# Shaping a minibinder against YurT

The starting design is a helical minibinder of 80 residues that lies across strands and loops of YurT, an uncharacterized protein from Bacillus subtilis.

Starting design: SKKLSKREKRRKRVRRMFEILLMPVRTYPWFKAMNKDELKEVLEEQENIYEENKDILNDDDKKLYRRAIKQLKEKIKEKQ

Target sequence: MKIVVTSIFVQDQDMALEFYTEKLGFIKKEDVPMGKFRWITLVSPDDQDGTELLLEPNEHPAAKEYQKKIFSEGLPATMFGVADIQKEYNRLKEKGVTFTTEPTKMGEVTIAVFDDTCGNLIQIVQK

This is the structural model for those sequences.
Amino acid sequence: MKIVVTSIFVQDQDMALEFYTEKLGFIKKEDVPMGKFRWITLVSPDDQDGTELLLEPNEHPAAKEYQKKIFSEGLPATMFGVADIQKEYNRLKEKGVTFTTEPTKMGEVTIAVFDDTCGNLIQIVQK
Amino acid sequence: SKKLSKREKRRKRVRRMFEILLMPVRTYPWFKAMNKDELKEVLEEQENIYEENKDILNDDDKKLYRRAIKQLKEKIKEKQ
């Protein structure tokens, strides 16, 4: 069994696509129109045959409430791995990304948290 | 691995569009969030994609298309 697709809710798929590709550096793998929604999946540049991240519209009322609640509580929606968290932090800060947690050592790992402007807090981790 | 022809890449992309419509875990919540006119627009999009590409689709691709269209029409009927 393999994880082939996982998702994150986003408030606006066009804005999310721009943020996740232009700022975070993910690569768009699929983009299939579906009326007012799109099937948009992303992959890591170094793992293009790997797990896909779906930018899922948050139009379902339960999705809107879930996203709003965890954001307001300061809880990350998901976590991405990085090779060099200080380098990523500096790069993303230069691109205007707002961090709610700067690189902080948490036992054996270092983490940071930023606002993806799409309704989510995102944690990144360097092990 | 072998490089697929331009025609075969196009066929697979179009088939994939129909497959995605039949993924109920993700696509049905999206359809529920649409009104009747929005769903009719999705149906029209898929019909146009089919007509533009039917000459490169095989029989299994066409069966998949017909299943996707049937499902969309059923979802449209469920709307008020």

The binder's first helix runs along target Glu30, Val32, Met34 and Trp39. Its second helix sets Trp30 among target side chains that include Phe37, Trp39 and Glu56, while its third meets the target's turn from Met34 to Lys36.

All structures and outcomes here are computed, so each verdict reflects a modelled interface and no experiment. Each design is compared with the template, the best design so far.

## The second helix and its approach

What do p.Trp30Met, p.Ala33Tyr, p.Met34Trp and p.Glu45Met do together in the binder?

Prediction: The set is predicted to be tolerated, and the template stays. Met30 gives up tryptophan's broad footprint for target His60, to which Tyr33 also hydrogen-bonds. Trp34 lies along target Gly35 to Phe37, while Met45 loses the hydrogen bond to the target backbone. The binder shifts, and gains may offset losses.

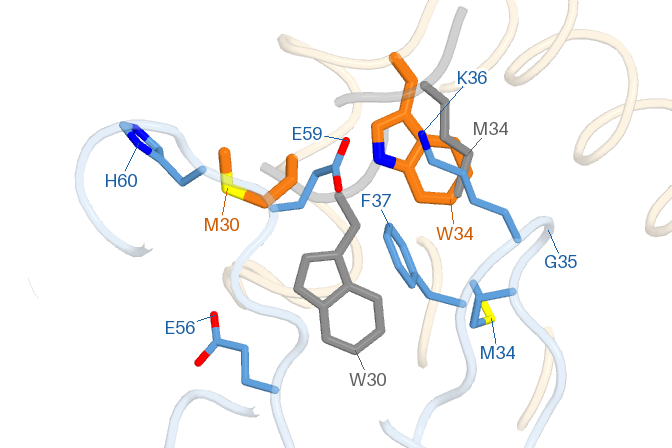
Binder p.Trp30Met and p.Met34Trp near target Lys36, Phe37 and His60, with old side chains gray, new ones orange and target residues blue. These views use one predicted model apiece and draw its polar contacts as dashes; the text follows the consensus of the predictions, so the two can differ.

What follows from p.Pro24Ile in the first helix?

Prediction: Predicted affinity rises greatly, and this becomes the template. Proline has no lasting target contact, whereas isoleucine rests against target Trp39. Binder Tyr28 also takes over from Arg26 at target Trp39 and Leu54. Both the new nonpolar contact and the removal of a helix-straining proline may contribute.

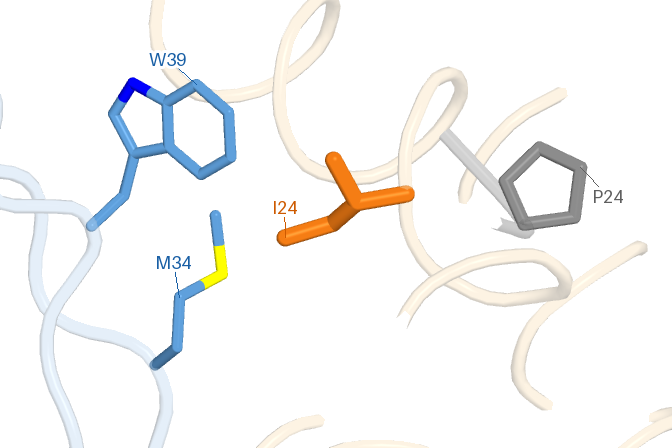
Binder p.Pro24Ile beside target Met34 and Trp39.

How does p.Tyr28Arg fare in the following loop?

Prediction: It is predicted to strengthen binding and is carried forward. Tyrosine's contacts with target Trp39 and Leu54 give way to a salt bridge with target Glu56, to which binder Trp30 now hydrogen-bonds. Pairing with this acid appears to be worth more than the aromatic packing.

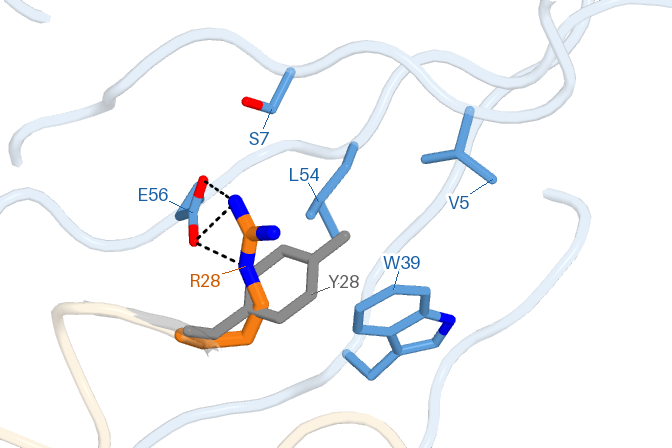
Binder p.Tyr28Arg with target Trp39, Leu54 and Glu56.

What does p.Phe31Glu do in the second helix?

Prediction: This design is predicted to bind worse, so Phe31 stays. The ring lies against target Met34, while glutamate finds no stable partner. A carboxylate is probably a poor cover for that nonpolar side chain.

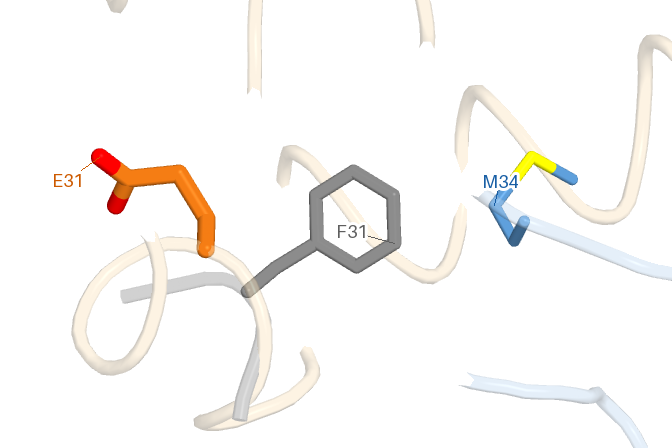
Binder p.Phe31Glu beside target Met34.

Back in the loop, what is the effect of p.Arg28Asn?

Prediction: Predicted affinity falls, and the template keeps Arg28. Asparagine only grazes target Trp39 and Glu56, and both the salt bridge and binder Trp30's hydrogen bond disappear. A short, neutral amide seems unable to replace arginine's reach and charge.

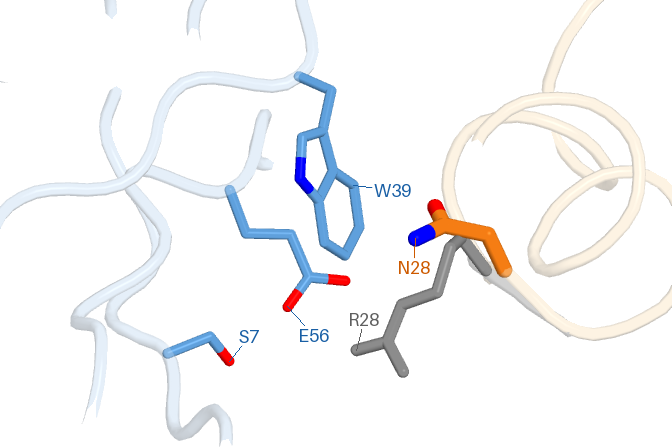
Binder p.Arg28Asn with target Ser7, Trp39 and Glu56.

## Across the helices

How do p.Ile24Thr, p.Trp30Met, p.Phe31Met and p.Tyr50Phe fare together?

Prediction: Predicted binding is about the same, and none is carried forward. Thr24 still touches target Met34 and Trp39, and Met31 still touches target Met34. Met30 keeps target Phe37, Glu56 and Pro57 within reach, while position 50 remains off the interface. Largely preserved contacts may explain the even result.

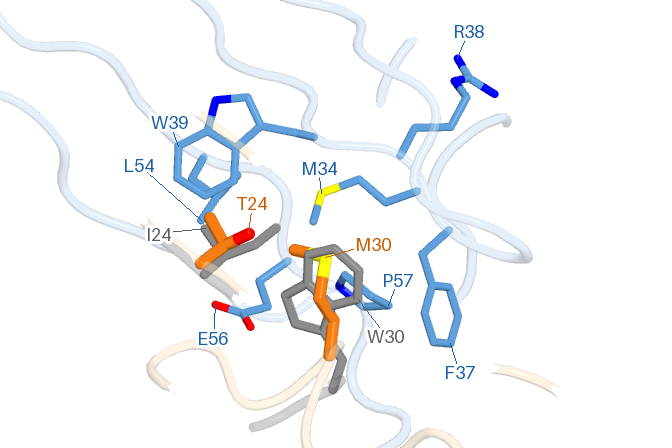
Binder p.Trp30Met and p.Ile24Thr among target Met34, Phe37, Trp39 and Glu56.

What about p.Met17Gln, p.Trp30Met, p.Gln46Lys and p.Ile69Val?

Prediction: The combination is slightly favored by the calculation, and all four enter the template. Where Gln46 only brushes the target, Lys46 hydrogen-bonds to the backbone of target Pro33 and lies against target Met34. Gln17 keeps the contact with target Val32, Met30 loses tryptophan's hold on target Met34 and Glu56, and Val69 is off the interface. Lys46 is a plausible contributor, but this design isolates no single mutation.

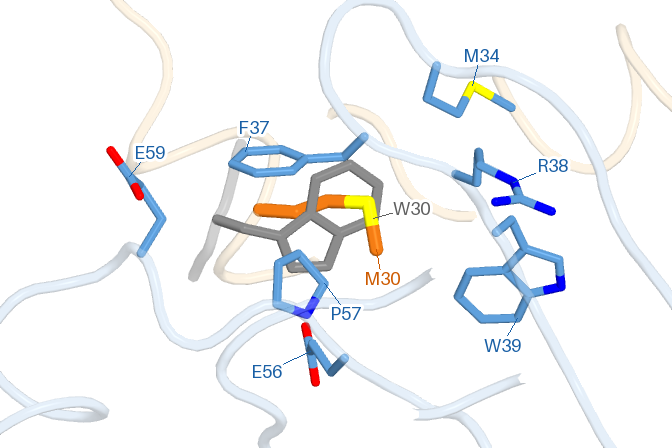
Binder p.Trp30Met with target Met34, Phe37, Glu56 and Pro57.

## Along the target's hairpin

What happens with p.Glu45Ile in the third helix?

Prediction: The mutation is predicted to be damaging and is dropped. Glutamate touches target Pro33 and accepts a hydrogen bond from the backbone of target Gly35. Isoleucine scarcely reaches that glycine, and its side chain cannot hydrogen-bond, which probably accounts for the loss.

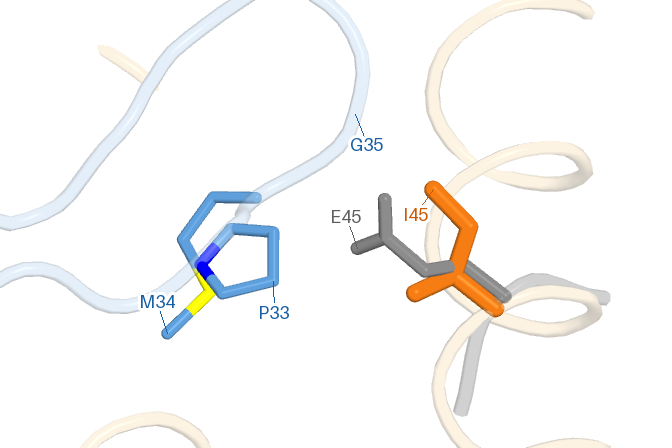
Binder p.Glu45Ile beside target Pro33, Met34 and Gly35.

How does the first helix take p.Gln17His?

Prediction: Predicted affinity hardly moves, and Gln17 stays. Histidine keeps target Val32 and adds target Pro33, while binder Ile20 and Ile24 lose some packing. Methionine, glutamine and histidine all reach that valine, suggesting a permissive position.

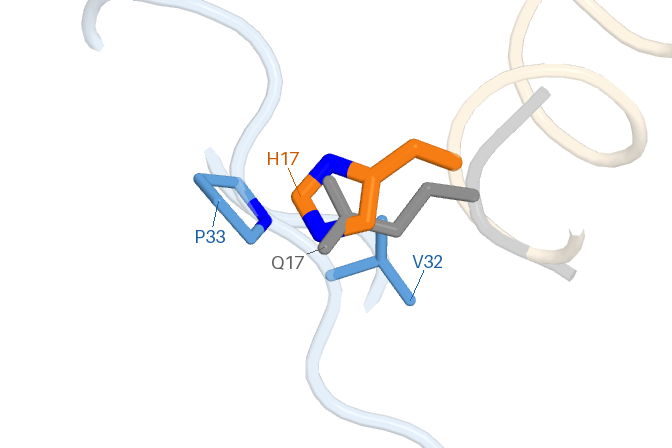
Binder p.Gln17His with target Val32 and Pro33.

What is the effect of p.Ile24Val?

Prediction: Valine is predicted to be tolerated, though the template retains isoleucine. The shorter side chain loses target Met34 but still meets target Trp39, which may be the more important partner here.

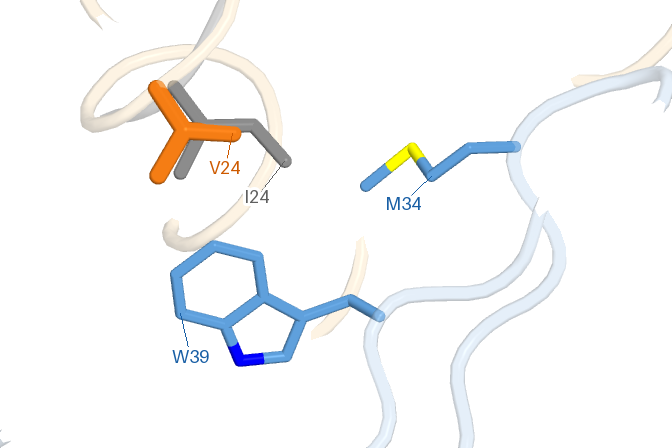
Binder p.Ile24Val beside target Met34 and Trp39.

What does p.Lys46Phe do in the third helix?

Prediction: It is predicted to weaken binding, so Lys46 remains. Phenylalanine still touches target Met34 but cannot donate a hydrogen bond to the backbone of target Pro33. Binder Ile20 and Met23 also lose nonpolar contacts. The missing bond is a likely cause, though the disturbed first helix may share the blame.

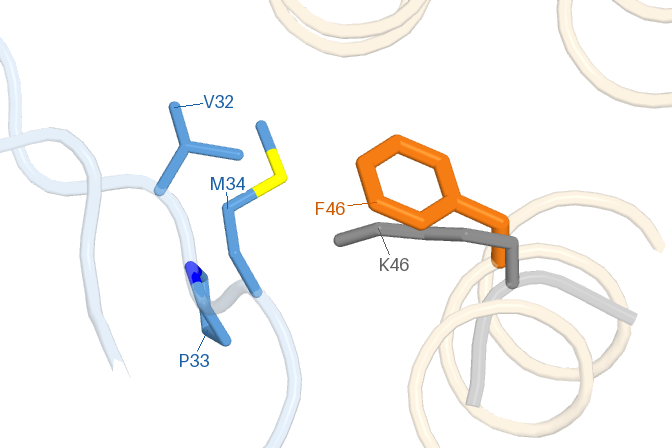
Binder p.Lys46Phe with target Val32, Pro33 and Met34.

How does p.Ile24Thr fare on its own?

Prediction: The calculation finds little difference, and the template stands. Like valine, threonine keeps target Trp39 and lets go of target Met34. A small branched side chain seems sufficient, even with a hydroxyl.

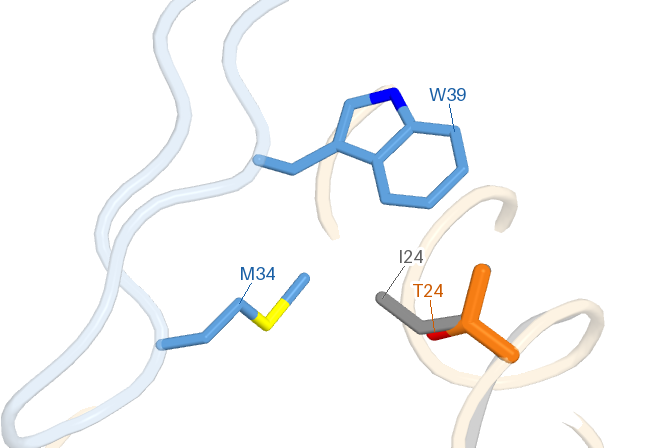
Binder p.Ile24Thr beside target Met34 and Trp39.

What comes of combining p.Arg16His, p.Gln17Tyr, p.Ile20Tyr and p.Val42Tyr?

Prediction: The design is predicted to bind worse and is set aside. His16 replaces the salt bridge to target Glu30 with a hydrogen bond, and Tyr20 loses isoleucine's contacts with target Val32, Met34 and Trp39. Tyr17 stays on target Val32, and Tyr42 settles against target Met34 and Gly35. The rings may be too bulky for the first helix to sit as before, but their effects cannot be separated.

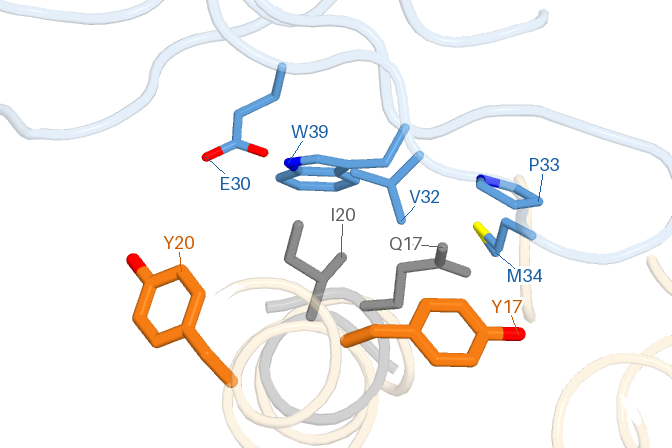
Binder p.Ile20Tyr and p.Gln17Tyr near target Glu30, Val32, Met34 and Trp39.

## Around target Glu56, Met34 and Gly35

What do p.Ile24Val, p.Arg28Asp, p.Phe31Met and p.Ile49Leu do together?

Prediction: The calculation disfavors the set, leaving the template unchanged. Asp28 puts a negative charge near target Glu56, where arginine forms a salt bridge. Val24 keeps target Trp39, Met31 keeps target Met34, and position 49 stays off the interface. Charge repulsion is the likeliest explanation, in keeping with the earlier cost of removing Arg28.

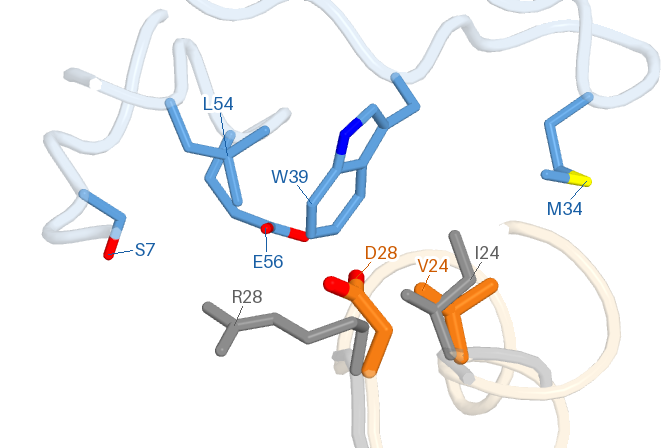
Binder p.Arg28Asp and p.Ile24Val with target Met34, Trp39 and Glu56.

What does p.Phe31Met do alone?

Prediction: It is predicted to be advantageous and joins the template. Methionine touches target Met34 just as phenylalanine does, so the visible gains lie nearby. Binder Met30 forms a backbone hydrogen bond with target Glu56, binder Met34 meets target Lys36, and binder Val42 meets target Met34. The flexible side chain may let its neighbours settle closer, a benefit perhaps masked in the earlier combinations.

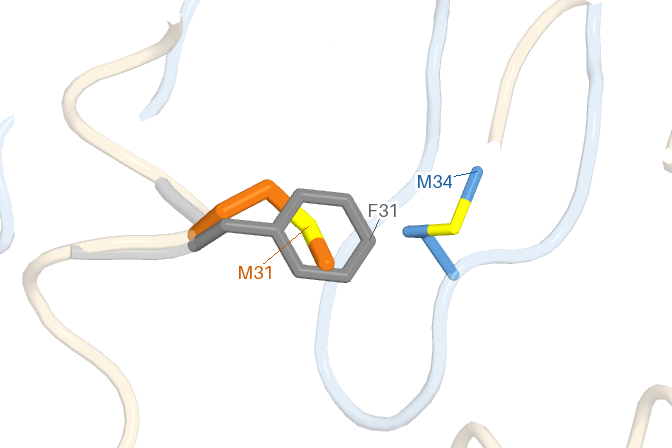
Binder p.Phe31Met beside target Met34.

How does the third helix take p.Glu45Thr?

Prediction: Predicted affinity falls, and Glu45 is retained. Threonine loses both the contact with target Pro33 and the hydrogen bond to target Gly35, and binder Met31 leaves target Met34. Taken with the isoleucine result, this suggests that the position needs reach as well as a hydrogen-bond acceptor.

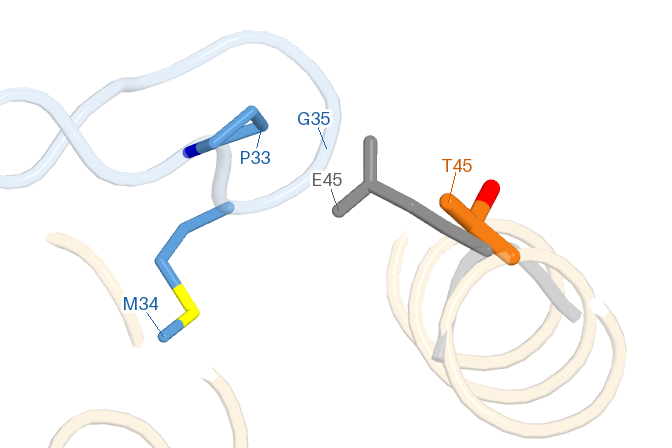
Binder p.Glu45Thr near target Pro33, Met34 and Gly35.

## The whole interface

The best design carries p.Met17Gln, p.Pro24Ile, p.Tyr28Arg, p.Trp30Met, p.Phe31Met, p.Gln46Lys and p.Ile69Val. It is predicted to bind far better than the starting design, and its interface is modelled with confidence.

Final sequence: SKKLSKREKRRKRVRRQFEILLMIVRTRPMMKAMNKDELKEVLEEKENIYEENKDILNDDDKKLYRRAVKQLKEKIKEKQ

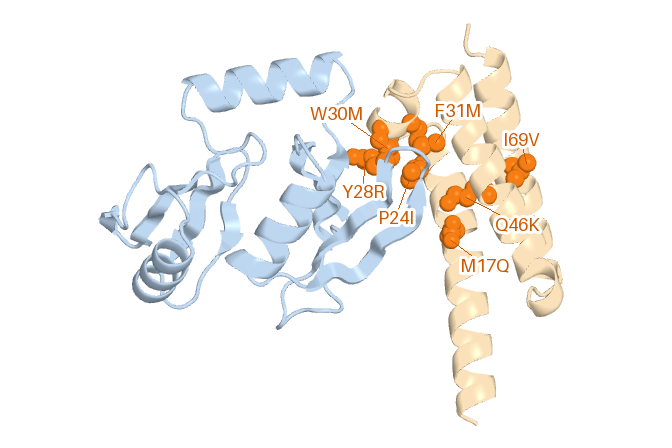
The final complex, with the target pale blue, the binder pale orange and side chains that differ from the start as orange spheres.

The predictions favor nonpolar cover over target Met34 and Trp39. On the binder, that means a branched residue at 24 (isoleucine, valine or threonine) and methionine in preference to phenylalanine at 31, alongside Ile20. Positions 17 and 30 appear more accommodating, although 30 changes only in combinations.

Around this patch, the predictions favor long polar side chains: Arg28 for target Glu56, and Glu45 and Lys46 for the target backbone at Gly35 and Pro33. Binder Arg16 pairs with target Glu30, but its value is not isolated. The calculation argues against proline at 24, asparagine or probably an acid at 28, glutamate at 31, short branched residues at 45, phenylalanine at 46, and rings placed together at 16, 17, 20 and 42.